Client: The target is the flagellar assembly factor FliW from Peribacillus: MLIQTKYHDQVEIKEQAILQFQDGIPGFLDEKEFVLLSLAEELHVLQSIKTKEVAFIIINPFISFKDYDLTLDENTIEQLKIEKSEQVQVFTIMSVKHPFNKSTINLAAPVVINVTHKKGKQVILQKTDYSIRTPLPELVLGKKG

The starting minibinder is: LHPYRITPPRFLEGQELRMAMLRRRMDRLVREGGDFEEYMDTKAAFMATLALYRIIMRQWYGQ

This is the structural model for those sequences.
Amino acid sequence: MLIQTKYHDQVEIKEQAILQFQDGIPGFLDEKEFVLLSLAEELHVLQSIKTKEVAFIIINPFISFKDYDLTLDENTIEQLKIEKSEQVQVFTIMSVKHPFNKSTINLAAPVVINVTHKKGKQVILQKTDYSIRTPLPELVLGKKG
Amino acid sequence: LHPYRITPPRFLEGQELRMAMLRRRMDRLVREGGDFEEYMDTKAAFMATLALYRIIMRQWYGQ
Repeated sequence: MLIQTKYHDQVEIKEQAILQFQDGIPGFLDEKEFVLLSLAEELHVLQSIKTKEVAFIIINPFISFKDYDLTLDENTIEQLKIEKSEQVQVFTIMSVKHPFNKSTINLAAPVVINVTHKKGKQVILQKTDYSIRTPLPELVLGKKG
Repeated sequence: LHPYRITPPRFLEGQELRMAMLRRRMDRLVREGGDFEEYMDTKAAFMATLALYRIIMRQWYGQ
């Protein structure tokens, strides 16, 4: 199927690539279908199927935060149908700023995806000191040189 | 399943297991003359998983 995207213009996607976000995403509760698109080596876009302008630039937090540690509660495991560790991908949403080195990532609310069952959720971590505006590490930027 | 803790070593182990699973699926598709499009999708998923794994290993573990 053909969809309109914020950063890739028009793309053709397969129905099996569609990720179900049963509860939407905070602030976008009626957006329930997304696709994962590559933007760069370390950057991806979580793109709404139906709404071109609804797209989130995301990065895997383990690339840059070697002590990042999160616990998924039982409700999240059941909702996402997580059965095995190889099903799980983790992303964090970037708040892109100008200049780009002022960008931040939300470590307090990762996006967790079961890539086998095609289910995702933005999980609000409980009892954490992680920031919703964690500075972007220079390592994410180091490939341009 | 109890609450599931994800740490960098556990995340990497999950990626290793995923690569192994995808490799076995590719091998089976070749052996049995499986659907070419399924093979190419599986290969793409394997390559994406490997790329992520290598970036993390390089950035934090010196590969």

Consultant: Every structure and binding outcome here is a computed prediction, not a measurement.

Client: Is binding lower or higher after L1I in the binder?

Consultant: Neither; it is predicted to be essentially the same, so the starting design remains the baseline. In the binder's N-terminal loop, L1 only grazes the target's E74. Isoleucine sits more closely against it, to no apparent benefit.

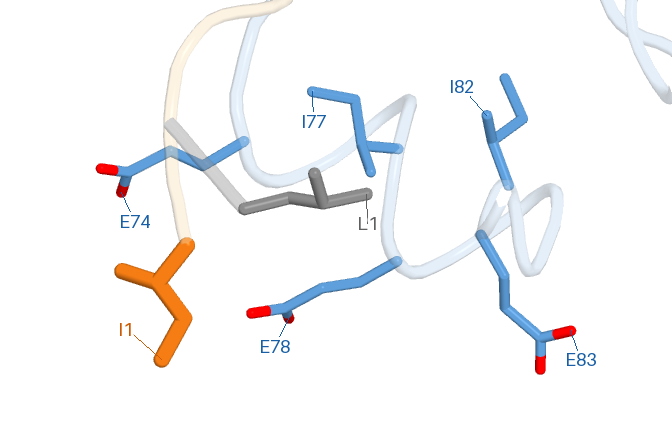
L1I near the target's E74, I77 and I82, with the old side chain gray, the new one orange and target residues blue. These views use one predicted model apiece and draw its polar contacts as dashes; the text goes by what most predictions agree on, which may be fewer bonds.

Client: Should R5A with F11M be avoided?

Consultant: Yes, predicted binding drops sharply, and the candidate cannot be placed reliably on the target. R5, on the binder's strand, forms a salt bridge with the target's D69, which alanine cannot make. F11, in the first helix, rests against the target's N60, F62, Q89 and V90, where flexible methionine may fit less well than a flat ring. Either substitution could be responsible, and neither is kept.

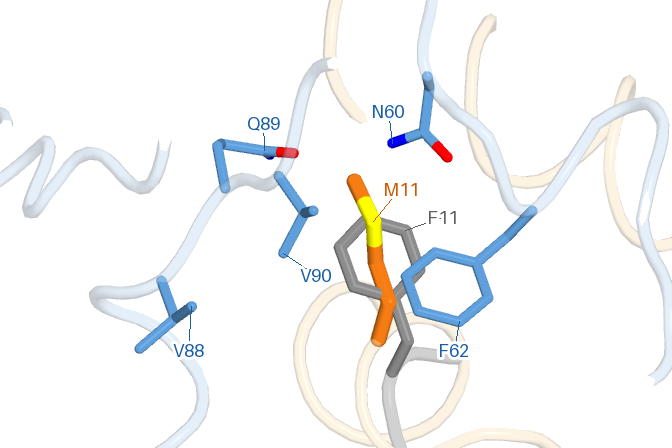
F11M laid onto the earlier design's pose, near the target's N60, F62, Q89 and V90.

Client: Is P9E with E38D favourable or unfavourable?

Consultant: Favourable in the prediction, so both enter the baseline. Neither position 9 in the first helix nor position 38 in the second has a steady target contact, before or after. The binder's P8 does gain contact with the target's Y68, but the contacts leave the cause unclear.

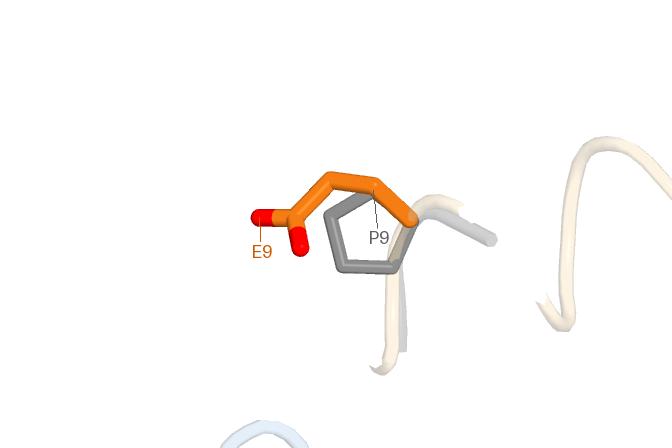
P9E, with no target residue close enough to be drawn.

Client: Is T7V likely to hurt the interaction?

Consultant: Yes, it is predicted to hurt, so T7 stays. This loop residue just after the strand brushes the target's F62, Y68 and D69. Valine leans on D69, while contacts lapse between binder R5 and target D69, binder P8 and target Y68, and binder Q59 and target L139. Threonine's hydroxyl may suit an acidic neighbour better than a methyl does.

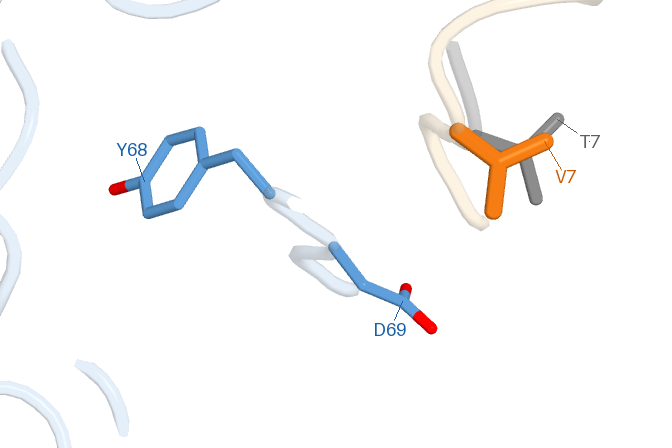
T7V beside the target's Y68 and D69.

Client: Does the candidate with D41L and L52R lose affinity?

Consultant: Yes, predicted affinity falls, and the baseline stands. Both sit in the second helix. Leucine at 41 gives up a salt bridge with the target's K14 and hardly reaches it. Arginine at 52 trades packing against the target's N60 and I63 for a hydrogen bond to its H44. The binder's Y4 gains contact with target I82, but the gains apparently fall short of the losses.

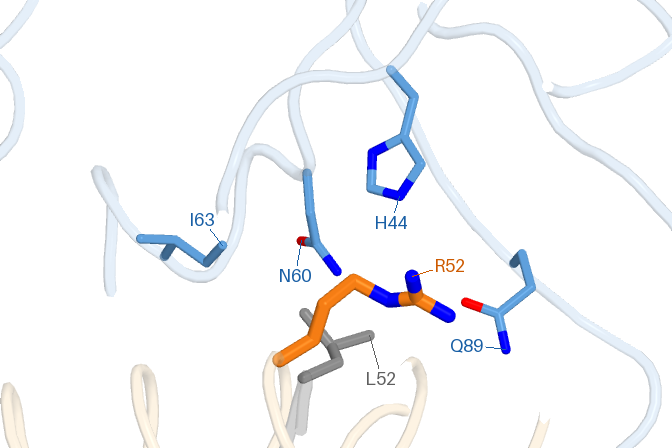
L52R among the target's H44, N60, I63 and Q89.

Client: What happens to binding if we go with P3N and L17K?

Consultant: It is predicted to improve, and both join the baseline. In the N-terminal loop, P3 skims the target's T71, L72 and I77, whereas asparagine settles against T71. In the first helix, lysine keeps leucine's contact with the target's E86 and plausibly suits that acid better, though no salt bridge appears. The binder's W60 also gains contact with target S64. The credit cannot be divided between the substitutions.

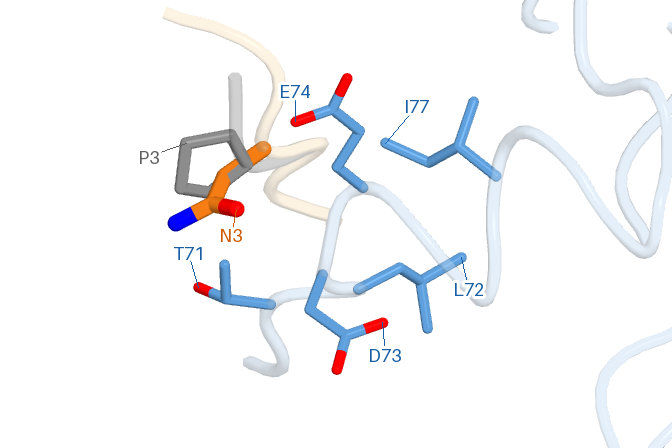
P3N near the target's T71, L72 and I77.

Client: Is binding lower or higher with P8D and I56K?

Consultant: Much lower in the prediction, with no dependable bound structure, so both are dropped. P8, early in the first helix, lies against the target's F62, K66, D67 and Y68. I56, in the second, covers the target's F62 and I63. Both substitutions put charge beside F62, which probably favours nonpolar neighbours, though either alone might explain the loss.

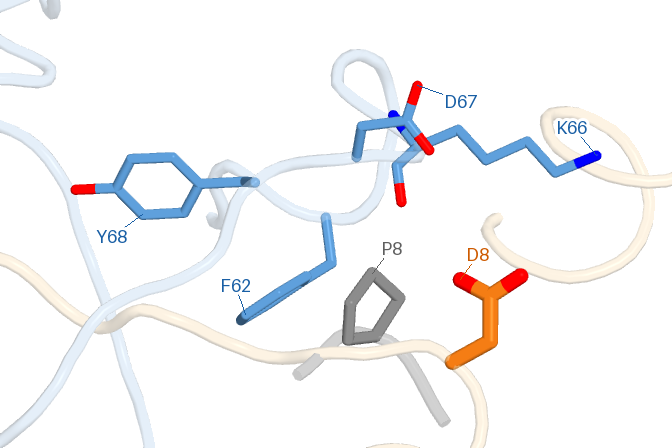
P8D laid onto the earlier design's pose, near the target's F62, K66, D67 and Y68.

Client: Should P8L be avoided?

Consultant: No, it greatly boosts predicted binding and becomes part of the baseline. Leucine keeps the target's F62 and K66 while letting go of D67 and Y68. Along the strand, binder Y4 gains target S85 and V88, and binder I6 gains target V90, although binder R5 packs less against target D69. My inference is that a larger nonpolar side chain suits F62 and lets the strand seat more fully.

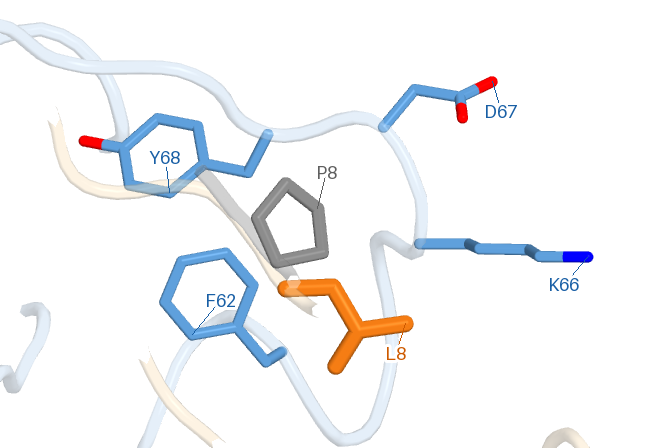
P8L near the target's F62, K66, D67 and Y68.

Client: Would you call L1R favourable or unfavourable?

Consultant: Neither; it looks neutral in the prediction and is not adopted. The terminal leucine lightly touches the target's E74 and I77. Arginine only grazes E74, forming no salt bridge despite the opposite charges.

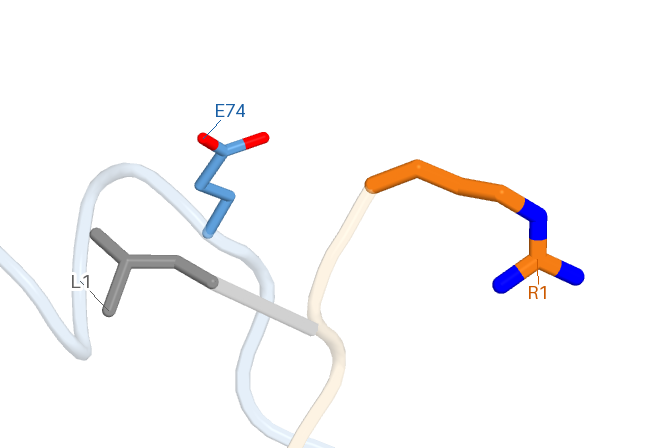
L1R near the target's E74, with the old binder laid onto the new pose.

Client: Are I6K and W60I together likely to hurt?

Consultant: Yes, they are predicted to hurt badly, leaving no trustworthy placement, and the baseline holds. I6, on the strand, nestles among the target's F62, L70, L72 and V90, with a backbone hydrogen bond to L70. Lysine would bring charge into that hydrophobic patch. W60, in the second helix, covers the target's I63 through K66 and hydrogen-bonds to the F62 backbone. Isoleucine lacks both its broad ring and its side-chain donor. Either change could be costly.

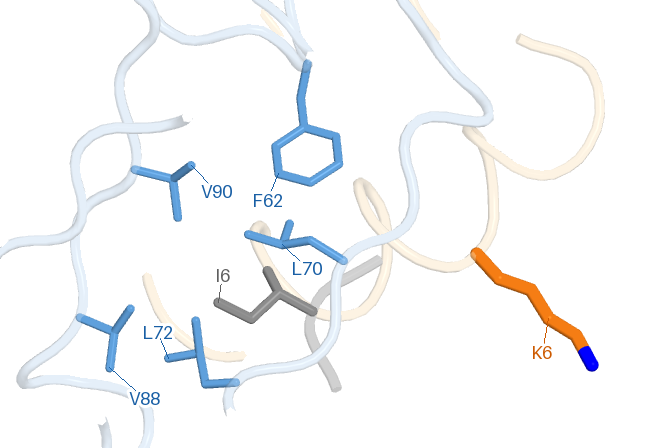
I6K laid onto the earlier design's pose, among the target's F62, L70, L72, V88 and V90.

Client: Does the candidate with L8P and Q59R lose affinity?

Consultant: Yes, it is predicted to, so neither is kept. Proline touches the target's F62 and D67 instead of F62 and K66, and the strand loses its contacts with target V88 and V90. In the second helix, Q59 only brushes the target's I63 and L139, while arginine forms a salt bridge with its E42 and a hydrogen bond to its I63 backbone. Since P8L helps on its own, reversing it is the likelier cause.

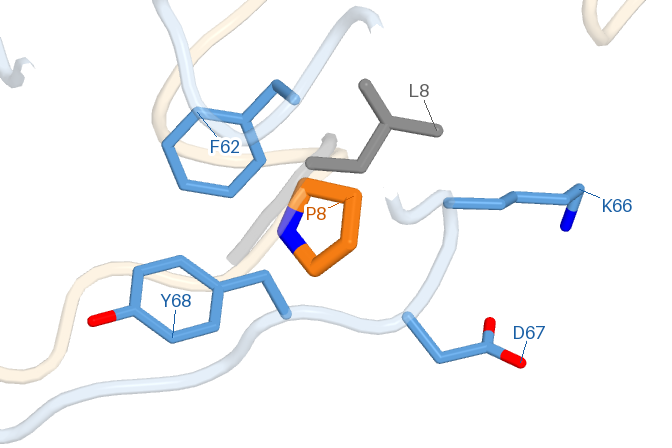
L8P near the target's F62, K66, D67 and Y68.

Client: What happens with F11Y and G14A?

Consultant: Predicted binding is roughly unchanged, and so is the baseline. Both lie in the first helix. Tyrosine keeps the target's N60 and F62, swaps V90 for Q89, and hydrogen-bonds to N60 and Q89. Alanine rests on the target's S85, which glycine scarcely reaches. Binder Q15 loses its hydrogen bond to the target's V88 backbone, so gains and losses may cancel.

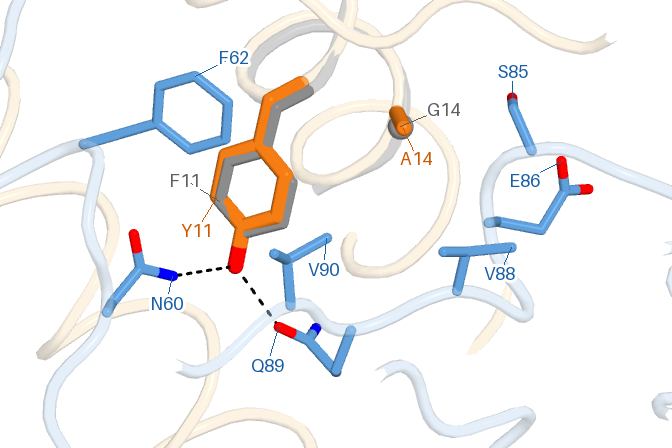
F11Y and G14A near the target's N60, F62, S85, Q89 and V90.

Client: Is binding lower or higher after H2P and R10E?

Consultant: Neither; the prediction is essentially the same, so neither carries forward. Histidine and proline at loop position 2 both just skim the target's E74 and I77. Position 10, in the first helix, has no steady contact with either charge. The strand's contacts with target V88 and V90 lapse without evident cost, so they are probably not the whole explanation for P8L.

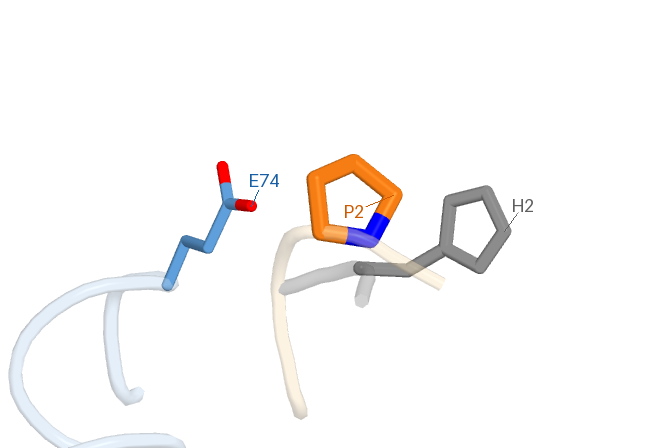
H2P near the target's E74.

Client: Should L52I be avoided?

Consultant: Not necessarily; it is predicted to be neutral, and L52 stays. Isoleucine keeps the second helix against the target's N60 and exchanges its I63 for H44. A similarly sized nonpolar side chain seems to serve equally well.

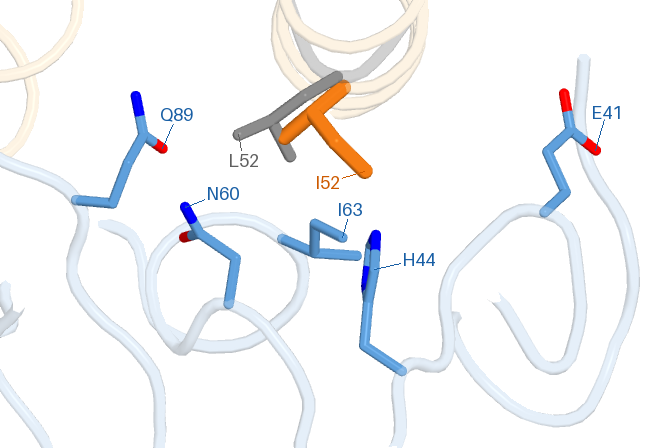
L52I among the target's H44, N60 and I63.

Client: Is L1D favourable or unfavourable?

Consultant: Neither; predicted binding holds level and the baseline is unchanged. Aspartate gives up leucine's faint contacts with the target's E74 and I77 and makes no steady ones. With nonpolar, positive and negative residues faring alike, this terminus seems to contribute little.

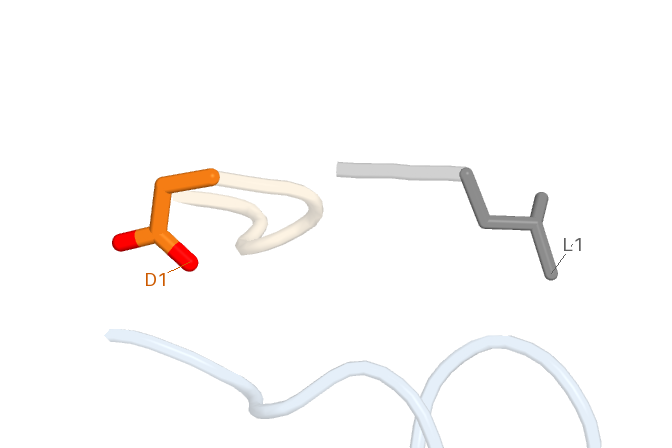
L1D, with the old binder laid onto the new pose and no target residue close enough to be drawn.

Client: Is Y4N with G14H likely to hurt the interaction?

Consultant: Yes, the prediction is weaker, so both are set aside. On the strand, Y4 pairs with the target's L72 backbone and spreads across its L72, I77, I82, S85 and V88. Asparagine keeps the pairing and adds hydrogen bonds to L72 and E74, but no longer reaches I82, S85 or V88. Histidine at 14 leans on the target's S85, while binder I6 and F11 lose target V90. Lost ring coverage is a plausible cause, though histidine may contribute.

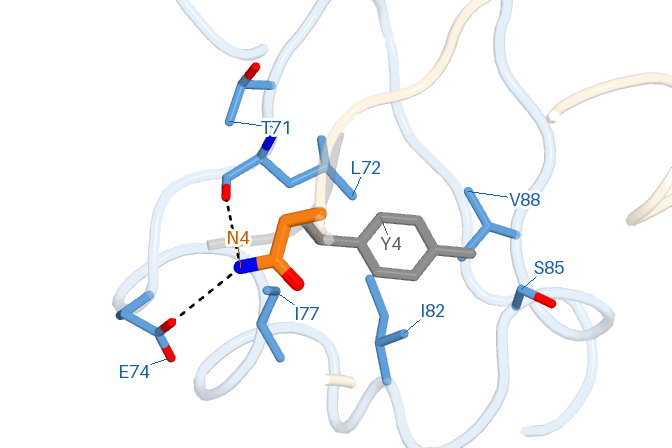
Y4N among the target's L72, E74, I77, I82, S85 and V88.

Client: Does the candidate with Q15W and D41S lose affinity?

Consultant: No, predicted affinity is preserved, though the baseline is retained. In the first helix, tryptophan replaces hydrogen bonds to the target's V88 backbone and Q89 with packing against both. In the second, serine abandons the salt bridge with the target's K14. That bridge may be dispensable, or tryptophan may compensate.

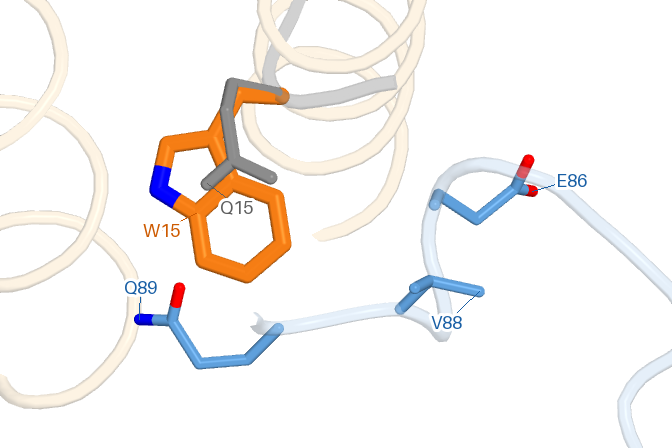
Q15W beside the target's E86, V88 and Q89.

Client: Which design comes out best, and what does this target want?

Consultant: The best carries P3N, P8L, P9E, L17K and E38D, and is predicted to bind far better than the start, with a confidently modelled interface. Its sequence is: LHNYRITLERFLEGQEKRMAMLRRRMDRLVREGGDFEDYMDTKAAFMATLALYRIIMRQWYGQ

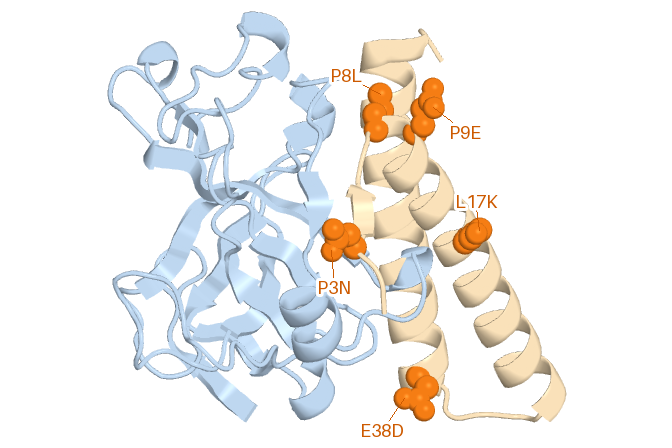
The final complex, with the target pale blue, the binder pale orange and side chains that differ from the start as orange spheres.

The predictions favour a binder strand paired with the target's L70 and L72, with an aromatic at 4, a hydrophobic residue at 6, and arginine at 5 facing target D69. Around the target's F62 and I63, they favour leucine at 8, an aromatic at 11, nonpolar residues at 52 and 56, and tryptophan at 60. Leucine at 8 has the clearest support, since most of the other preferences rest on paired substitutions.

At the edges, the predictions favour threonine over valine at 7, and asparagine at 3 together with lysine at 17, which faces target E86. Glutamate at 9 with aspartate at 38 helps for unclear reasons, while binder positions 1, 2 and 10 look tolerant. The predictions argue against charge at 6, 8 or 56, proline at 8, and giving up broad nonpolar contact for extra hydrogen bonds.